# An antibody against a bacterial DUF951 protein

How does an antibody grip a surface where oily side chains, charged groups and exposed backbone lie side by side? Covering the oily parts is generally favorable, but every polar group that loses its water needs a new partner. This is the problem posed by our target, a bacterial DUF951 domain-containing protein.

Target sequence: MKMKYKVNDIVTLKKGHPCGENKWEILRTGADIKLKCLGCDKIVWLTRLEFNKRIRKIQDKNGKFVSIVHYEPEDDE

Starting antibody Fv: VH: EVQLVQSGAEVKKPGSSVKVSCKASGGSFRRSAFSWVRQAPGQGLEWMGVIITVNGDTNYAQKFQGRVTITADESTSTAYMELSSLRSEDTAVYYCARYGARPPDDYSWGQGTLVTVSS VL: NFMLTQPHSVSESPGKTVTISCTRSSGNIRGSSLQWYQQRPGSAPTTVIYEFDKRQSGVPDRFSGSIDSSSNSASLTISGLKTEDEADYYCQSFEFFEYIVVFGGGTKLTVL

Modelled complex:
Amino acid sequence: MKMKYKVNDIVTLKKGHPCGENKWEILRTGADIKLKCLGCDKIVWLTRLEFNKRIRKIQDKNGKFVSIVHYEPEDDE
Amino acid sequence: EVQLVQSGAEVKKPGSSVKVSCKASGGSFRRSAFSWVRQAPGQGLEWMGVIITVNGDTNYAQKFQGRVTITADESTSTAYMELSSLRSEDTAVYYCARYGARPPDDYSWGQGTLVTVSS
Amino acid sequence: NFMLTQPHSVSESPGKTVTISCTRSSGNIRGSSLQWYQQRPGSAPTTVIYEFDKRQSGVPDRFSGSIDSSSNSASLTISGLKTEDEADYYCQSFEFFEYIVVFGGGTKLTVL
Repeated sequence: MKMKYKVNDIVTLKKGHPCGENKWEILRTGADIKLKCLGCDKIVWLTRLEFNKRIRKIQDKNGKFVSIVHYEPEDDE
Repeated sequence: EVQLVQSGAEVKKPGSSVKVSCKASGGSFRRSAFSWVRQAPGQGLEWMGVIITVNGDTNYAQKFQGRVTITADESTSTAYMELSSLRSEDTAVYYCARYGARPPDDYSWGQGTLVTVSS
Repeated sequence: NFMLTQPHSVSESPGKTVTISCTRSSGNIRGSSLQWYQQRPGSAPTTVIYEFDKRQSGVPDRFSGSIDSSSNSASLTISGLKTEDEADYYCQSFEFFEYIVVFGGGTKLTVL
């Protein structure tokens, strides 16, 4: 799978956190993905494989959450 | 401080169902996860399932899938666990355990409910 | 799902230090929260440590928690052991991406 996400992207996962939030900031991308819940600031780490199975939507440049399946990253810097 | 008070002990016949309640007080019922955990005599803690109160989502341990139903009633701040098709092996103390998901985090246990299944 | 493995029993003398391990079988130990519960005979469990290393209110500071990422494990350490610490201890993970709860098998601590 081509990498579609980067550090500081905001994503949603398959299920929301018990605090009621389902927005996660990516803090690190590597062998493991470091995530912060934007509702309660909890930090969790998933393997890249586990994270790729759970990610559903990603926030685009306009702040709208779109499906990761159809998302095309815009930064070809 | 959140306190969890469970319903009283029950004696049940094989093939019947039991529904145990867990009333939360002293904190927010919403934004919580309630697990049900049982402990047979002399045994360790066995997780049965969880409910996320903010959205009602549940997940059940595979062993209990199809026999257990976990619900929550925000208006009464009460979580419930119902176990059907009871057998003698279901004799255990049943606990509710709560995770309050907003800081300061709050992890609490109910006092336990003895359910005895006998002929 | 993953498993959490604890030693079946540990023992140590009063005043000494004991460490109880909790090893996760697959995935990252940090992919879930991890709690430590104490259960005395005939009583409900009580929370000692939550989120790896945070003490529940009212728990003495001689109880501490830690992570060893290289062994994919967490540990409960009890220093200045007292006879009242004799109990069963359980680690428990809550993975909230799939709402999975896993308990370790429990460790019987004997203080002799």

Residues are numbered sequentially along each chain, not by an antibody numbering scheme. Every structure and outcome here is a computed prediction, untested by experiment. Each trial mutates the best design so far, called the working design, and is compared with it.

## The light-chain loops

Problem: Do you think heavy-chain R31M with light-chain R30D and F96I leaves the target bound more firmly?

Solution: No, far less firmly in the prediction, and the starting design stays. Originally, heavy-chain R31 hydrogen-bonds to the backbone of target C19. Light-chain R30 lies against target W45 and pairs with its backbone, while light-chain F96 covers target H17 and P18. The variant cannot be placed reliably, so we have no new contacts to read. Aspartate at light-chain 30 may be unwelcome near target D32, but any of the mutations could contribute.

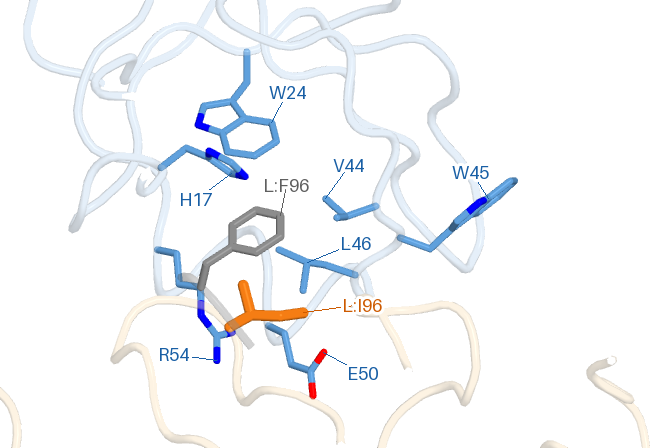
Light-chain F96I is overlaid on the earlier pose, with the old side chain gray, the new one orange, and target residues including H17, W24 and V44 blue. These views use one predicted model apiece and draw its polar contacts as dashes; the text counts only contacts that most of the models share.

Problem: Do light-chain R30N, F94Y and F97H leave affinity intact?

Solution: No, predicted affinity drops steeply, and none is kept. In the working design, light-chain R30 meets target W45, light-chain F94 touches target P18, and light-chain F97 nestles among target L13, W24, L35, V44, L46 and R54. Histidine is more polar than phenylalanine and plausibly suits that largely oily pocket poorly. This is only an inference, since the mutations come together and yield no dependable structure.

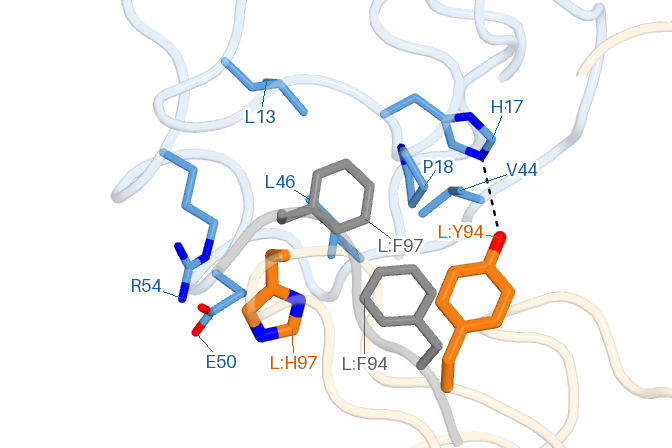
Light-chain F97H and F94Y are shown with target residues including L13, P18, V44 and L46.

Problem: Would heavy-chain R102Q with light-chain G31W and F96I help or hurt the interaction?

Solution: They are predicted to help, and all enter the working design. Light-chain W31 keeps the glycine's backbone hydrogen bond to target W45 and adds a broad ring against W45 and T47. Light-chain I96 still meets target H17 and P18 and now reaches V44. Heavy-chain 102 has no steady contact before or after.

There are costs: heavy-chain A101 and light-chain F94 leave target P18, while light-chain R30 loses its backbone bond to target W45 and approaches the like-charged target R28. The added nonpolar contact may outweigh these, though no single mutation can take the credit. Notice that F96I also appears in the first trial, with different companions and the opposite outcome.

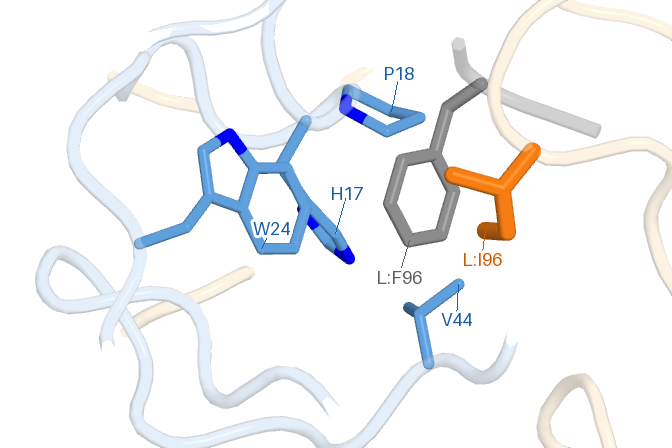
Light-chain F96I is shown beside target H17, P18, W24 and V44.

## Around the target's P18 loop

Problem: How does the heavy-chain I52E variant bind compared with the working design?

Solution: Far more weakly, by prediction, so the isoleucine stays. From CDR-H2, it rests on the ring of target P18. With glutamate, no trustworthy bound arrangement emerges. This mutation comes alone, so the blame is clear, and the likely reason is that a carboxylate must shed water to sit against a proline that offers it no partner.

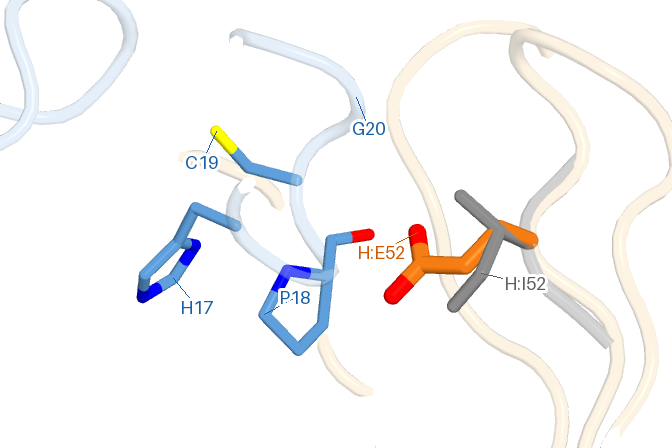
Heavy-chain I52E is overlaid on the earlier pose near target H17, P18, C19 and G20.

Problem: Does heavy-chain A101G give better affinity?

Solution: No, computed affinity is about equal, and the working design is unchanged. The alanine in CDR-H3 leans on target C19, whereas glycine only grazes target H17, P18, C19, C40 and K42. The methyl group apparently contributes little.

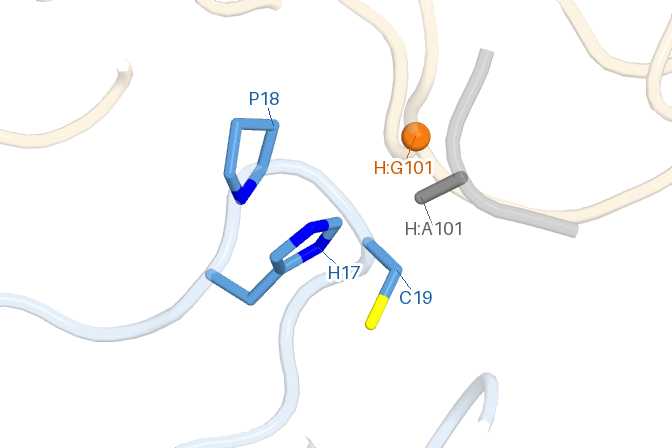
Heavy-chain A101G is shown near target H17, P18 and C19, with the old binder laid onto the new pose.

Problem: What is your guess: do heavy-chain V54S and D105E with light-chain E51Q hold the target more firmly?

Solution: No, the modelled hold is much weaker, and we discard them. Heavy-chain V54 sits against target G20, but serine merely brushes that loop. Heavy-chain D105 forms a salt bridge with target K42, which the longer glutamate loses despite its identical charge. Light-chain 51 stays against K42 as glutamine.

New contacts appear, from heavy-chain R31 to the target G39 backbone and from light-chain F94 and E98 to target P18 and K15, respectively. They seem not to offset the losses, whose separate costs we cannot tell.

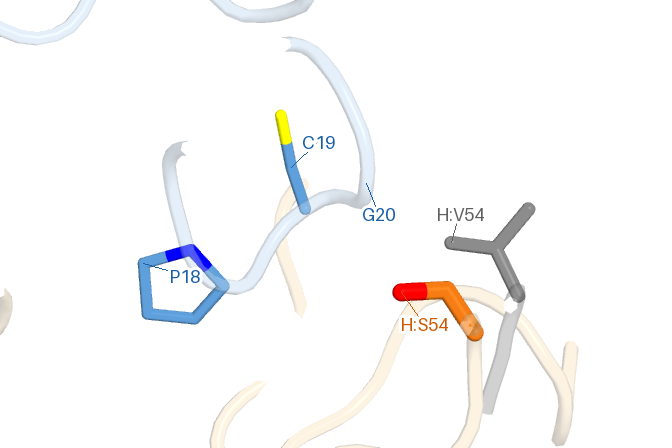
Heavy-chain V54S is shown with target P18, C19 and G20.

Problem: Is affinity intact after heavy-chain A33G and I52V with light-chain Y99R?

Solution: Yes, predicted affinity is about the same, so the working design stands. Heavy-chain 33 gives up only a faint touch on target P18, and valine at heavy-chain 52 preserves the nonpolar contact with that proline. Light-chain R99 keeps the tyrosine's hydrogen bond to the target G16 backbone, but leaves P18 and sets a positive charge against K15. Light-chain I96 also loses target V44. New salt bridges may compensate, joining heavy-chain D57 to target K15 and light-chain R30 to target D32.

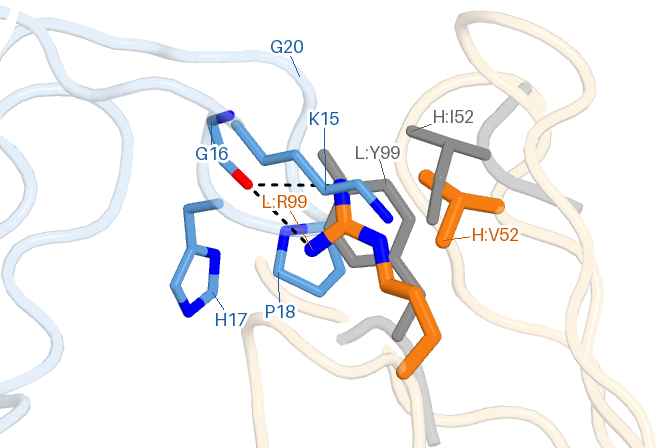
Light-chain Y99R and heavy-chain I52V are shown with target K15, G16, H17, P18 and G20.

## CDR-L1 and the target's W45 strand

Problem: Would heavy-chain A101S and Q102R with light-chain W31G help or hurt?

Solution: Neither, really, according to the prediction, and they are not carried forward. Light-chain G31 loses the ring's contacts with target W45 and T47 but retains the backbone bond, and light-chain R30 gains a salt bridge to target D32. Heavy-chain S101 only skims the region of target C19, and heavy-chain 102 still has no steady partner.

So the tryptophan is dispensable in this setting. Of the mutations adopted earlier, only light-chain F96I survives here, which hints at its value, although A101S clouds the comparison.

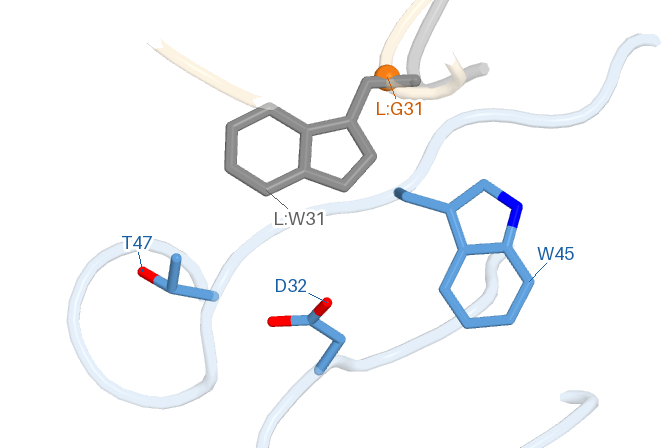
Light-chain W31G is shown beside target D32, W45 and T47.

Problem: Does light-chain S33G give better affinity than the working design has?

Solution: Yes, predicted affinity is better, and the glycine is adopted. Neither residue makes steady contact with the target, so the contacts do not explain the gain. Glycine allows backbone angles that serine disfavors and might let CDR-L1 settle more comfortably, but that is conjecture.

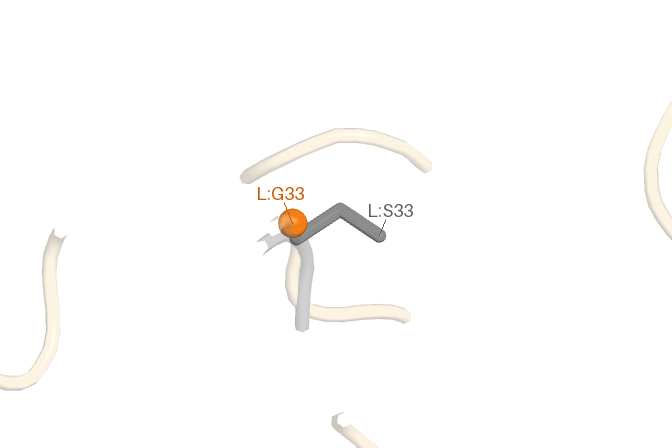
Light-chain S33G is shown with no target residue close enough to be drawn.

## The heavy-chain loops near target C19 and G20

Problem: I wonder, would you expect a firmer grip from heavy-chain S28N, T58A and A101G?

Solution: No, the modelled grip is about as firm, and we keep the working design. Heavy-chain 28 and 58 have no lasting target contact in either form. The backbone of heavy-chain G101 hydrogen-bonds to target K42 as its neighbor G100 loses such a bond, which looks like an even trade. Heavy-chain R31 gains a bond to the target G20 backbone and a salt bridge to E21, without evident net benefit.

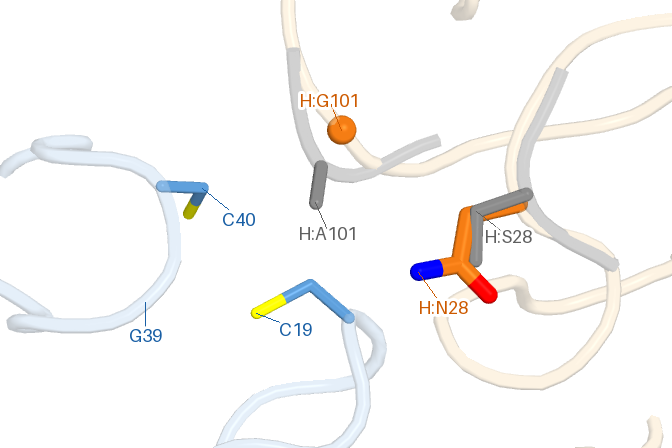
Heavy-chain A101G and S28N are shown with target C19, G39 and C40.

Problem: Does heavy-chain V54T leave affinity intact?

Solution: Yes, computed affinity is essentially unchanged, and valine stays. Threonine has nearly the same branched shape and rests on target G20 as valine does. A hydroxyl is therefore tolerated here. If the earlier serine does harm, its smaller size is a likelier cause than its polarity.

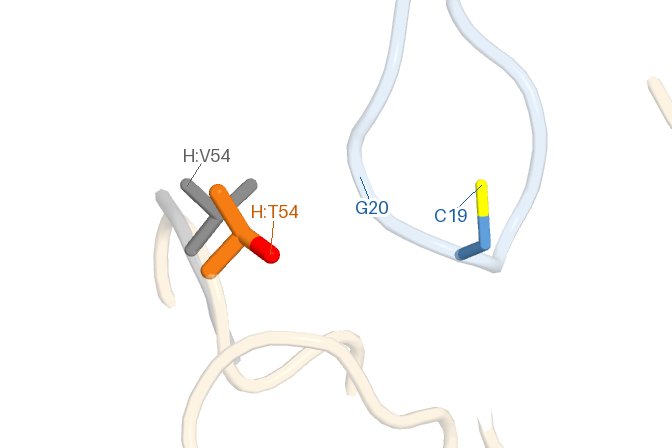
Heavy-chain V54T is shown beside target C19 and G20.

Problem: Would heavy-chain S28N, Y99F and A101G help or hurt?

Solution: They help in the prediction, and all join the working design. Heavy-chain G101 again takes over the bond to target K42 from its neighbor G100. This time heavy-chain Q102 also engages, lying against target C19 and G39 and hydrogen-bonding to the C19 backbone.

Neither heavy-chain 28 nor 99 steadily touches the target before or after. Yet S28N and A101G bring no gain alongside T58A, so removing the tyrosine hydroxyl may help CDR-H3 rearrange. Y99F is not tried alone and may need its companions.

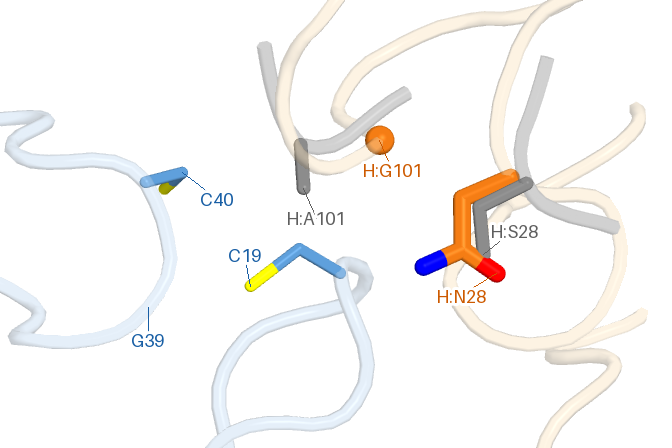
Heavy-chain A101G and S28N are drawn in this variant with target C19, G39 and C40.

## The pocket at target W24 and the loop beside it

Problem: How does a variant with heavy-chain G100I and light-chain S32F and F97I compare with the working design?

Solution: It is predicted to bind far more weakly and is set aside. Light-chain F97 contacts target L13, W24, V44, L46 and R54, whereas isoleucine retains only R54. Heavy-chain I100 presses on target P18 and C19 but loses the glycine's backbone bond to C19.

Light-chain 32 goes from grazing target I43 to resting on V44, and light-chain E51 trades close packing for a salt bridge with target K42. These new contacts probably cannot repay a vacated pocket and a broken backbone bond.

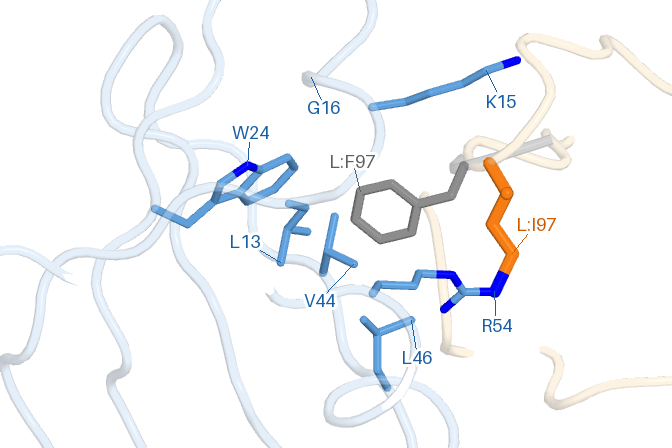
Light-chain F97I is shown with target residues including L13, W24, V44, L46 and R54.

Problem: Do heavy-chain S32M and light-chain E51P and F97M give better affinity?

Solution: No, expected affinity is far poorer, and the working design remains. Beforehand, heavy-chain S32 lightly touches target P18 and C19, light-chain E51 lies along target K42, and light-chain F97 occupies the pocket. The variant's placement is too uncertain to interpret. Flexible methionine may be a poor substitute for a flat ring, but proline could equally distort CDR-L2, or the larger heavy-chain residue could crowd the target loop.

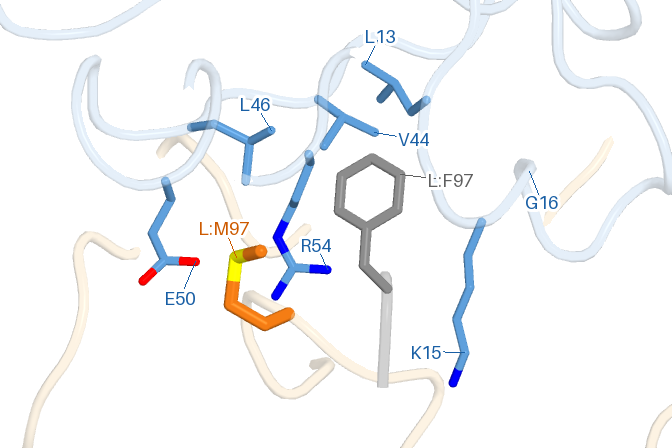
Light-chain F97M is overlaid on the earlier pose near target residues including L13, V44, L46 and R54.

Problem: Does heavy-chain V54I leave the target bound more firmly?

Solution: No, about as firmly in the prediction, so valine is retained. Isoleucine, though larger, makes only glancing contact with target G20. Extra nonpolar bulk seems to buy nothing here, and close contact with G20 may not be essential.

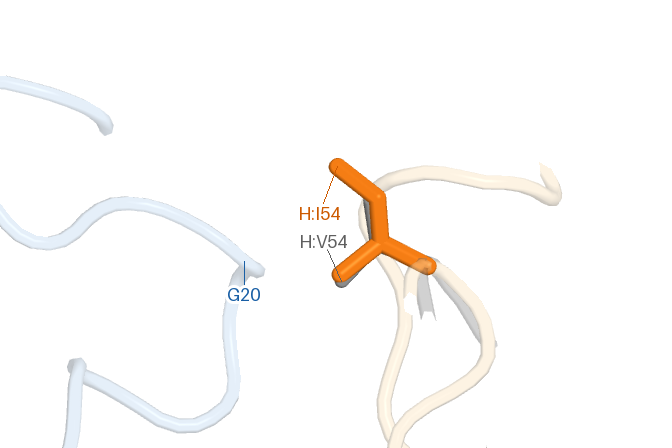
Heavy-chain V54I is shown beside target G20.

## The whole interface

The best design carries heavy-chain S28N, Y99F, A101G and R102Q with light-chain G31W, S33G and F96I. It is predicted to bind far better than the starting design.

Final sequences: VH: EVQLVQSGAEVKKPGSSVKVSCKASGGNFRRSAFSWVRQAPGQGLEWMGVIITVNGDTNYAQKFQGRVTITADESTSTAYMELSSLRSEDTAVYYCARFGGQPPDDYSWGQGTLVTVSS VL: NFMLTQPHSVSESPGKTVTISCTRSSGNIRWSGLQWYQQRPGSAPTTVIYEFDKRQSGVPDRFSGSIDSSSNSASLTISGLKTEDEADYYCQSFEIFEYIVVFGGGTKLTVL

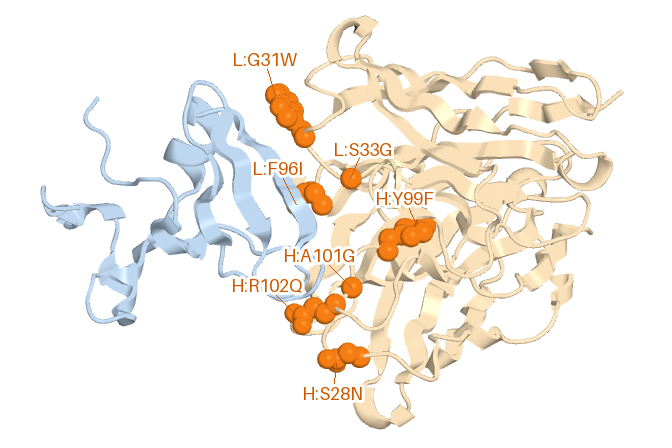
The final complex is shown with the target pale blue, the binder pale orange, and side chains that differ from the start as orange spheres.

What, then, does this target want? The predictions favor nonpolar cover for target P18, supplied by isoleucine or valine at heavy-chain 52 and isoleucine at light-chain 96. They also favor keeping light-chain F97 in the pocket around target W24. Every variant replacing it fares far worse, though always with other mutations present.

Around these contacts, the favored design satisfies the target's backbone: light-chain 31 bonds to W45, light-chain Y99 to G16, and heavy-chain G100 and Q102 to C19. Charges meet their opposites, with heavy-chain D106 at target K42, light-chain E98 at target R54, and light-chain R30 at target D32. Glycine is favored at light-chain 33 even without steady contact, while heavy-chain 54 accepts valine, threonine or isoleucine.

The predictions argue most clearly against a negative charge at heavy-chain 52. More tentatively, they warn against removing the pocket's phenylalanine, adding bulk at heavy-chain 100, or disturbing the aspartate pairing with target K42.